A binder for this site on a TetR family transcriptional regulator from Mycobacteriaceae has to meet two kinds of chemistry at once: acidic side chains, which are costly to bury without a partner, and exposed nonpolar groups, which gain from being covered. Every structure and outcome here comes from computational prediction of the interface, not from measurement.

Target: MIAQELENRNPALFDELRRTEKPTNEQSDAVIDVLSDALMKTFGPDWVPNDYGLKIERAIDAYLETWPIYR

Starting design, an 81-residue minibinder: NLSSSERSRIIVENYTFRNRKAILKLILNGVDSEAEIEAILGAMYKRWLEKGLSVDQADEIYRELKVFAREALREVKAARQ

Backbone model:
């Protein structure tokens, strides 16, 4: 899911991430940005994501559990 | 290995970070009222609890996002004038 959305929307970032073991904060911010754009399109009128949006949300959670944004 | 309080803080920071992005994108794409913001945050809050966040964690995220959303709404409206 992440790879497909990223390759389609930001192929340069996709290529960068394939060559890196640990993303920088800037790279992670860009990944979450791509996924958040996709997630936003899945909201219904009650502000709940559809089934695809729930998968995107889980991918965002898993990404950030692996690579939290440094603060 | 992380302590329980460090894991809790990371969860709060991760949710705050990702939901700041979501809220800003919604405002940029047409959400323009505090009533809509409150509806969005209410739906998010309910889902955080369903996903297993504690009431204390969800309350903290909600407070931070409400402050962020009000400021973001003000800034976007000002930029459009």
């Amino acid at each position: 899911m992440i790879a497909q959305e990223l390759e389609n929307r930001n192929p340069a970032l996709f290529d960068e991430l394939r060559r890196t073991e640990k993303p920088t904060n800037e790279q992670s911010d860009a990944v979450i940005d791509v996924l958040s754009d996709a997630l936003m399109k899945t909201f219904g009128p009650d502000w709940v994501p559809n089934d695809y949006g729930l998968k995107i949300e889980r991918a965002i959670d898993a990404y950030l559990e692996t690579w939290p944004i440094y603060r | 290995n992380l302590s329980s309080s460090e894991r809790s803080r990371i969860i709060v920071e991760n949710y705050t970070f990702r939901n700041r992005k979501a809220i800003l994108k919604l405002i940029l794409n047409g959400v323009d009222s505090e009533a809509e913001i409150e509806a969005i945050l209410g739906a998010m809050y309910k889902r955080w609890l369903e996903k297993g966040l504690s009431v204390d964690q969800a309350d903290e995220i909600y407070r931070e996002l409400k402050v962020f959303a009000r400021e973001a709404l003000r800034e976007v409206k000002a930029a459009r004038q």

Each candidate makes replacements in the best design so far and is compared with it.

Does predicted binding survive F17Q, K21H and R47L intact? Binder Phe17 packs against target Asp29, Ile32, Leu64 and Ile69. Binder Lys21 forms salt bridges with target Asp29 and Asp33, and binder Arg47 with target Glu57.

Result: No, it weakens sharply, leaving no reliable pose. Losing an aromatic ring and two positive charges together may be too much.

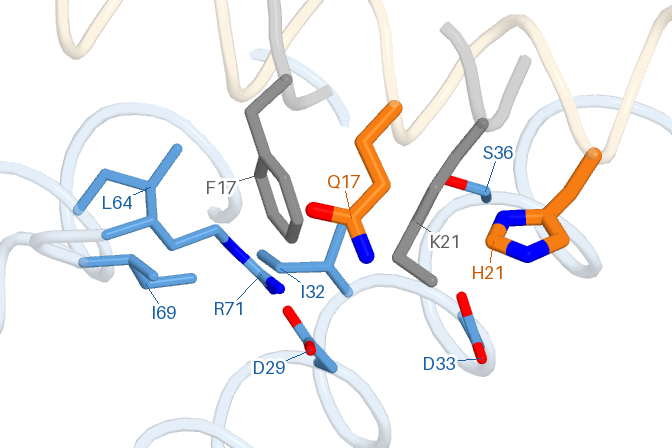
K21H and F17Q near target Asp29, Ile32 and Leu64, with old side chains gray, new ones orange and target residues blue, as in all close-ups. These views use one predicted model apiece and draw its polar contacts as dashes; the discussion ignores those that don't recur across predictions.

With R18S and E36Q, is the binder predicted to become less sticky? Arg18, in its first helix, pairs with target Glu57 and Asp61; its Glu36 has no steady contact.

Result: No, stickier, and both replacements are kept. Binder Ser18 only grazes target Ile32, Ser36, Ile60 and Leu64, while binder Gln36 brushes target Trp47. Binder Glu13, Lys25 and Arg47 gain packing. Less bulk may let the helix settle, or removing an acid may help.

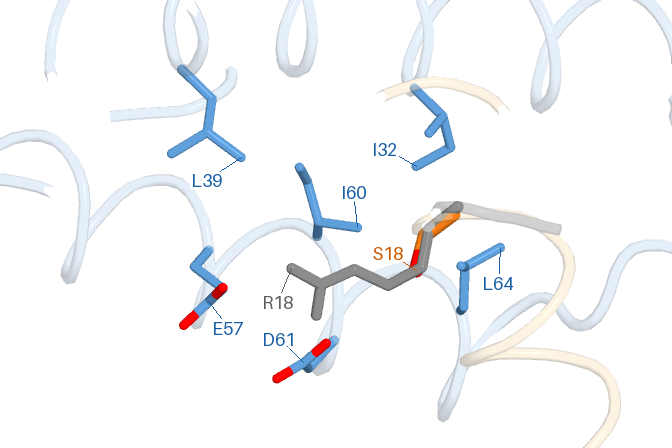
R18S near target Glu57, Ile60, Asp61 and Leu64.

Would K21R, L26P and I40L disrupt modelled binding? Binder Lys21 pairs with two target aspartates, binder Leu26 covers target Met40, Phe43 and Trp47, and binder Ile40 also meets that tryptophan.

Result: Yes, severely, and no dependable pose emerges. Proline lacks the backbone hydrogen a helix needs, making it one plausible cause.

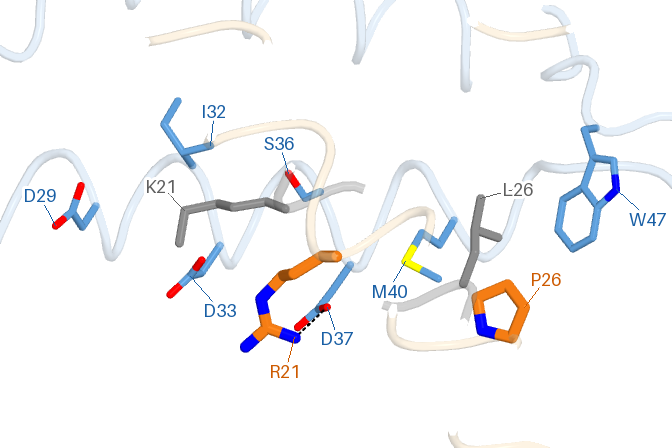
K21R and L26P near target Asp33, Met40 and Trp47.

Is a colleague right to expect poorer binding from E13D, N14Q and A22L? Binder Glu13 rests on target Tyr70, binder Asn14 hydrogen-bonds to the backbone of target Leu64, and binder Ala22 grazes target Met40.

Result: No, predicted binding is comparable, and nothing is kept. Binder Leu22 reaches target Leu39, Met40 and Phe43, but the hydrogen bond and several other contacts disappear. Gains and losses may cancel.

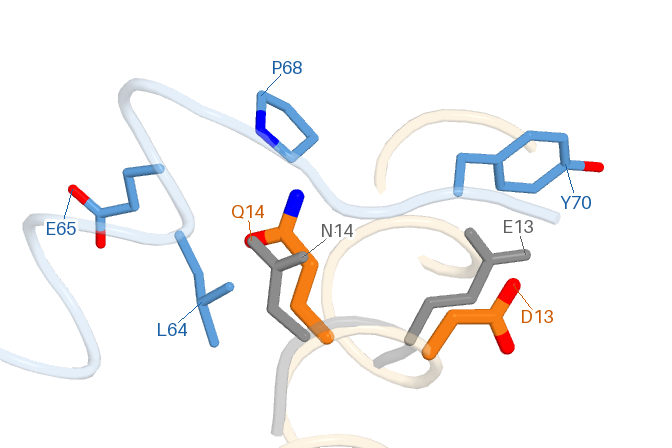
N14Q and E13D near target Leu64 and Tyr70.

True or false: E13A, I40L and R47W would favor predicted binding. Binder Glu13 and Ile40 touch target Tyr70 and Trp47, respectively. Binder Arg47, in the second helix, pairs with target Glu57 and hydrogen-bonds to the backbone of target Trp47.

Result: False; they strongly disfavor it, and placement becomes uncertain. Tryptophan cannot supply arginine's charge, though the other replacements may contribute.

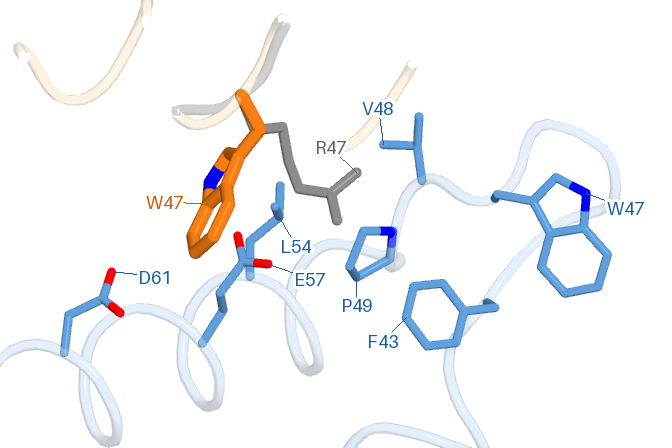
R47W, laid onto the earlier design's pose, near target Trp47, Pro49 and Glu57.

Does modelled binding withstand K25R, L26I and R47A? Binder Lys25 bridges target Asp33 and Asp37, binder Leu26 covers the nonpolar patch around target Phe43, and binder Arg47 holds target Glu57.

Result: No, it falls steeply, with no trustworthy pose. Alanine removes a salt bridge, and the two conservative replacements may also fit poorly.

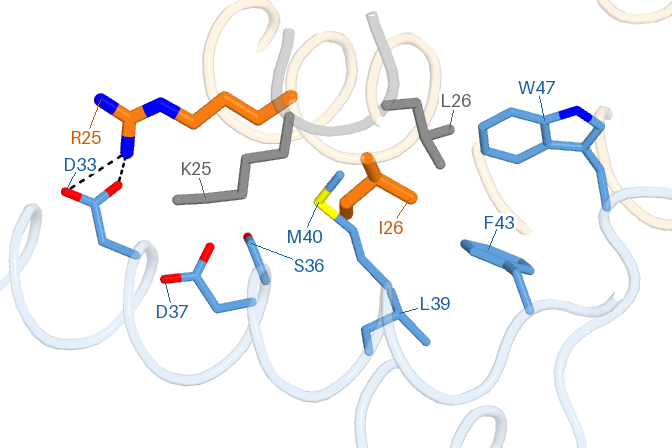
K25R and L26I near target Asp33, Asp37 and Phe43.

Do E13V and V31A make the binder less sticky in the prediction? Its Glu13 lies against target Tyr70, and its loop residue Val31 against target Trp47.

Result: Yes, less sticky. Binder Val13 keeps the tyrosine contact, but binder Ala31 scarcely reaches the tryptophan, and binder Arg47 loses its backbone hydrogen bond. Looser packing there may be responsible, despite closer contact from binder Gln36.

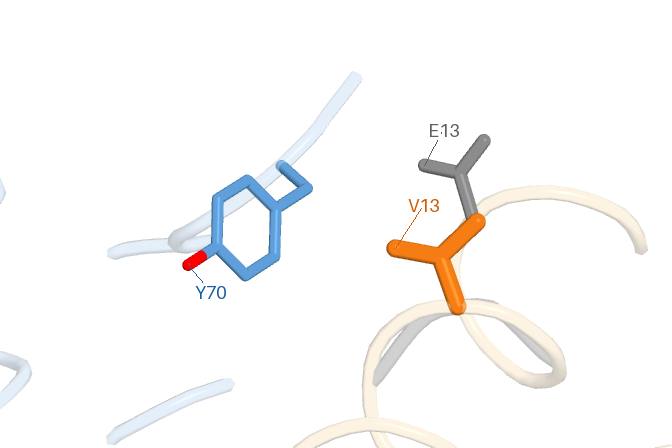
E13V beside target Tyr70.

Would K21R and I40L alone upset predicted binding? Binder Lys21 pairs with target Asp29 and Asp33, and binder Ile40 packs on target Trp47.

Result: Yes, greatly. Binder Arg21 retains both salt bridges and adds a hydrogen bond, while binder Leu40 still meets the tryptophan. Binder Glu13 and Lys51 lose some packing, but the contacts hardly explain so large a drop.

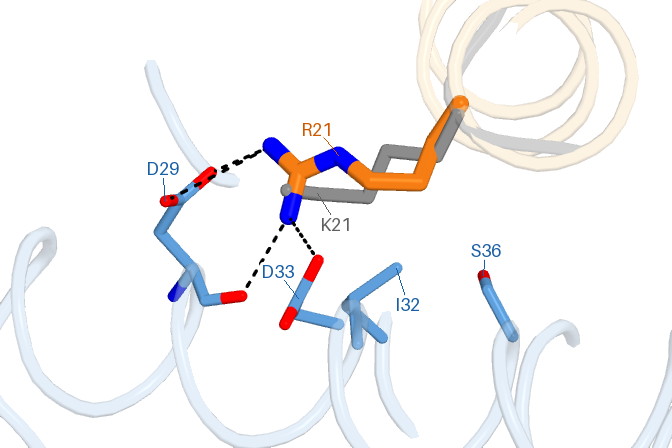
K21R near target Asp29 and Asp33.

A colleague expects I10L, K25Q and R47K to weaken binding; do you agree? Binder Ile10 touches target Pro68, while binder Lys25 and Arg47 pair with target acids.

Result: The prediction agrees, showing a large loss and no settled pose. Glutamine lacks charge, and lysine may not reproduce arginine's hydrogen bonding.

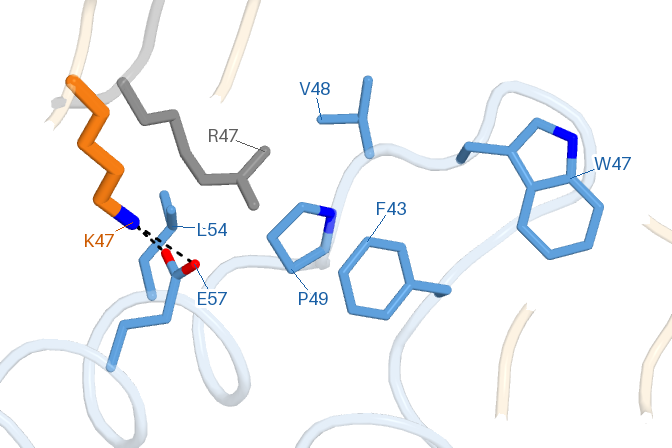
R47K near target Trp47, Pro49 and Glu57.

True or false: K25F, Q36E and K51L would improve modelled binding. Binder Lys25 bridges target Asp33 and Asp37, binder Gln36 brushes target Trp47, and binder Lys51 bridges target Glu57 and Asp61.

Result: False; it is far poorer, and the pose is unresolved. Removing two bases and adding an acid probably suits this acidic surface badly.

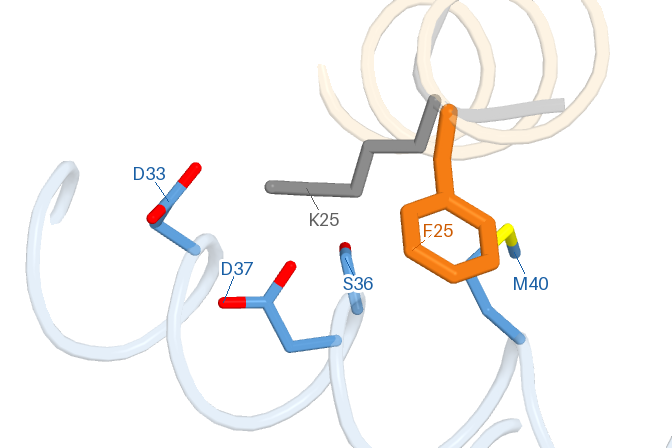
K25F, laid onto the earlier design's pose, near target Asp33, Asp37 and Met40.

Does predicted binding hold up under Y15A, S18D and R47M? Binder Tyr15 grazes target Asp61, binder Ser18 lies near target Ile60 and Leu64, and binder Arg47 pairs with target Glu57.

Result: No, it drops heavily, without a reliable pose. Methionine cannot form the salt bridge, and aspartate may be unwelcome beside nonpolar groups.

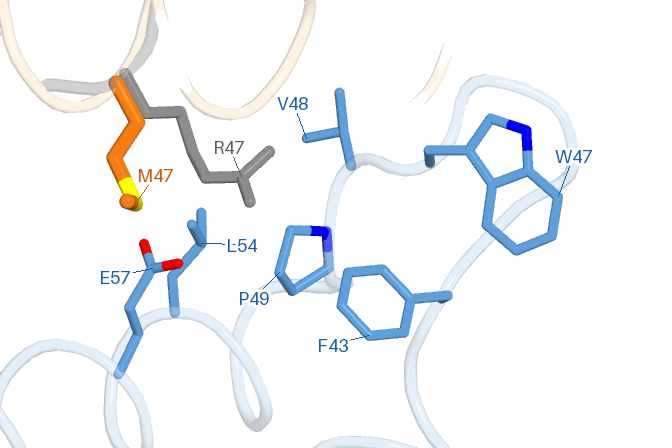
R47M, laid onto the earlier design's pose, near target Trp47 and Glu57.

With E13D, Y15R and K25L, is the binder expected to be less sticky? Its Glu13 meets target Tyr70, its Tyr15 grazes target Asp61, and its Lys25 bridges target Asp33 and Asp37.

Result: Yes, much less. Binder Arg15 gains a salt bridge to target Asp61, but binder Asp13 loses contact and binder Leu25 offers only packing. The new bridge apparently cannot offset these losses.

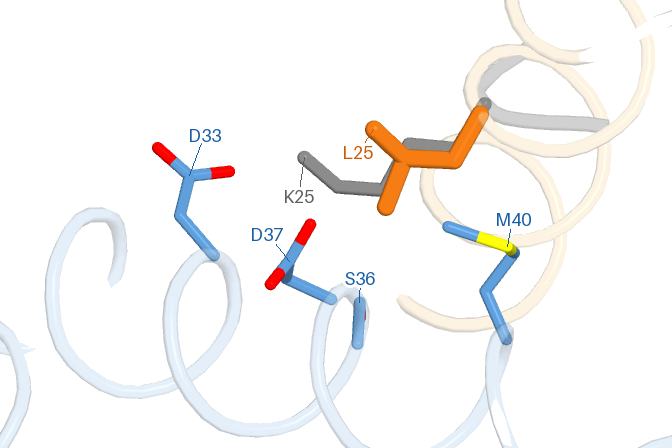
K25L near target Asp33, Asp37 and Met40.

Would Y15H, K21D and A22I disrupt computed binding? Binder Tyr15 and Ala22 lightly touch target Asp61 and Met40, respectively, and binder Lys21 pairs with target Asp29 and Asp33.

Result: No, it looks undisturbed, though nothing is kept. Binder Asp21 faces a like charge in target Asp33 but hydrogen-bonds to target Ser36, and binder Ile22 packs against target Leu39 and Phe43. These gains may compensate for the lost salt bridges.

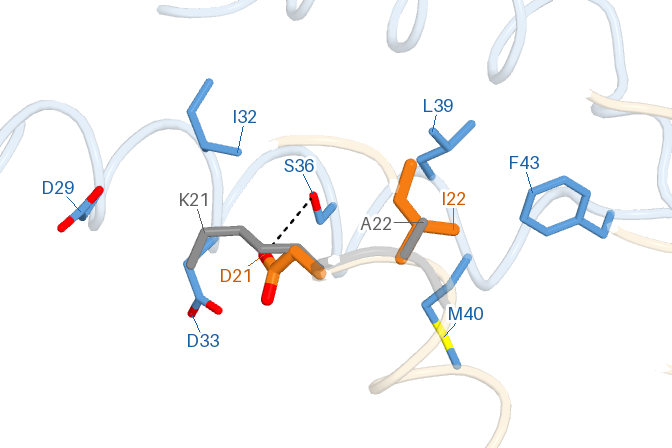
K21D and A22I near target Asp33, Ser36, Leu39 and Phe43.

Is a colleague right to expect weaker binding from K25G and I40F? Binder Lys25 spans target Asp33, Ser36, Asp37 and Met40; binder Ile40 touches target Trp47.

Result: Yes, the predicted loss is large. Binder Phe40 adds contact with target Phe43, but binder Leu26, Val31 and Arg47 each lose an interaction, perhaps through crowding. Glycine forfeits both salt bridges and may loosen the helix.

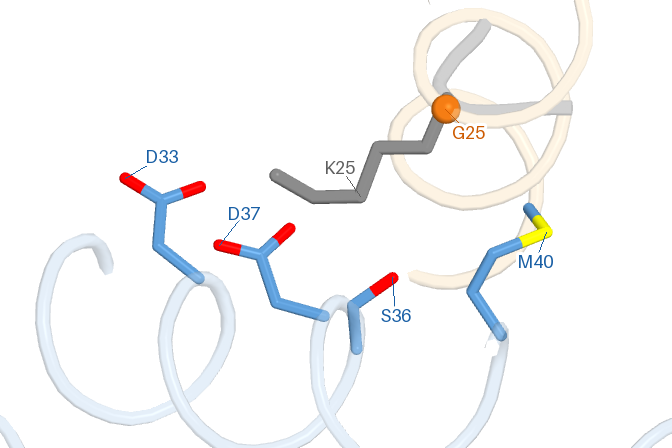
K25G near target Asp33, Asp37 and Met40.

True or false: Y15F, A22V and L26F would favor predicted binding. Binder Tyr15 and Ala22 graze target Asp61 and Met40, respectively, while binder Leu26 covers target Met40, Phe43 and Trp47.

Result: True, and all three are kept. Binder Phe15 packs against target Asp61, binder Val22 reaches target Phe43, and binder Phe26 retains the leucine's partners. Fuller nonpolar coverage probably helps, although no replacement is tested alone.

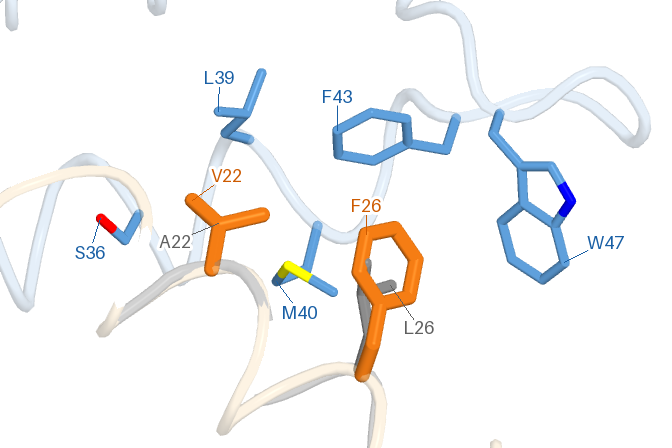
L26F and A22V near target Met40, Phe43 and Trp47.

Does modelled binding survive I10N, F17E and K25V? Binder Ile10 rests on target Pro68, binder Phe17 contacts target Asp29, Ile32, Leu64 and Ile69, and binder Lys25 bridges two target aspartates.

Result: No, it weakens drastically, and no clear pose remains. Polar groups replace nonpolar packing while a positive charge disappears, and either could be costly.

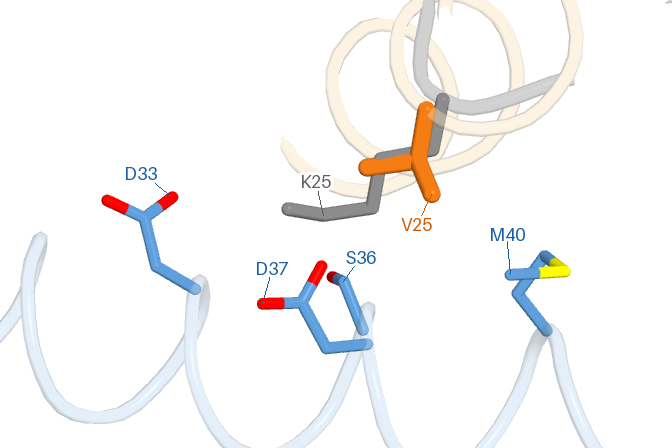
K25V near target Asp33, Asp37 and Met40.

The best design overall carries Y15F, R18S, A22V, L26F and E36Q. It is predicted to bind far better than the start, with a confidently modelled interface.

Final design: NLSSSERSRIIVENFTFSNRKVILKFILNGVDSEAQIEAILGAMYKRWLEKGLSVDQADEIYRELKVFAREALREVKAARQ

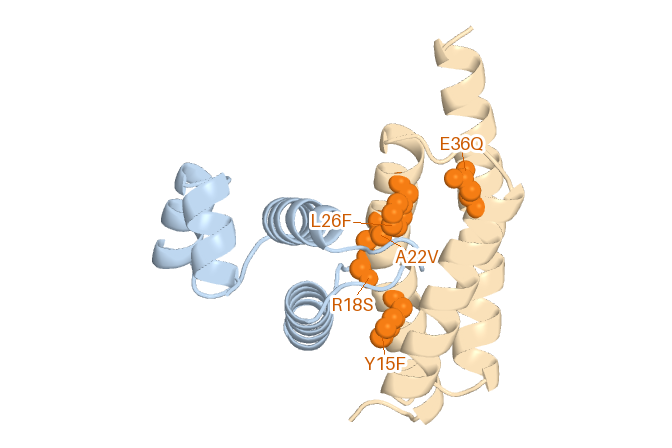
The final complex, with the target pale blue, the binder pale orange and side chains that differ from the start as orange spheres.

The predictions favor nonpolar coverage flanked by well-placed positive charges. On the binder, Val22, Phe26, Val31, Ile40 and Ala43 cover the target's Met40, Phe43 and Trp47 patch. Binder Phe17 meets target Ile32, Leu64 and Ile69, supported by Ile10, Phe15 and the hydrogen bond from Asn14 on the same helix. Binder Lys25 pairs with target Asp33 and Asp37, and binder Arg47 and Lys51 with target Glu57.

Not every salt bridge appears necessary: a small serine at binder position 18 features in an improvement, and binder Lys21 can be lost alongside other changes. The predictions argue against replacing binder Lys25, Arg47 or Ile40, even conservatively, and against helical proline or polar substitutes for binder Phe17. Each of these warnings rests on candidates with several replacements, so no single cause is established.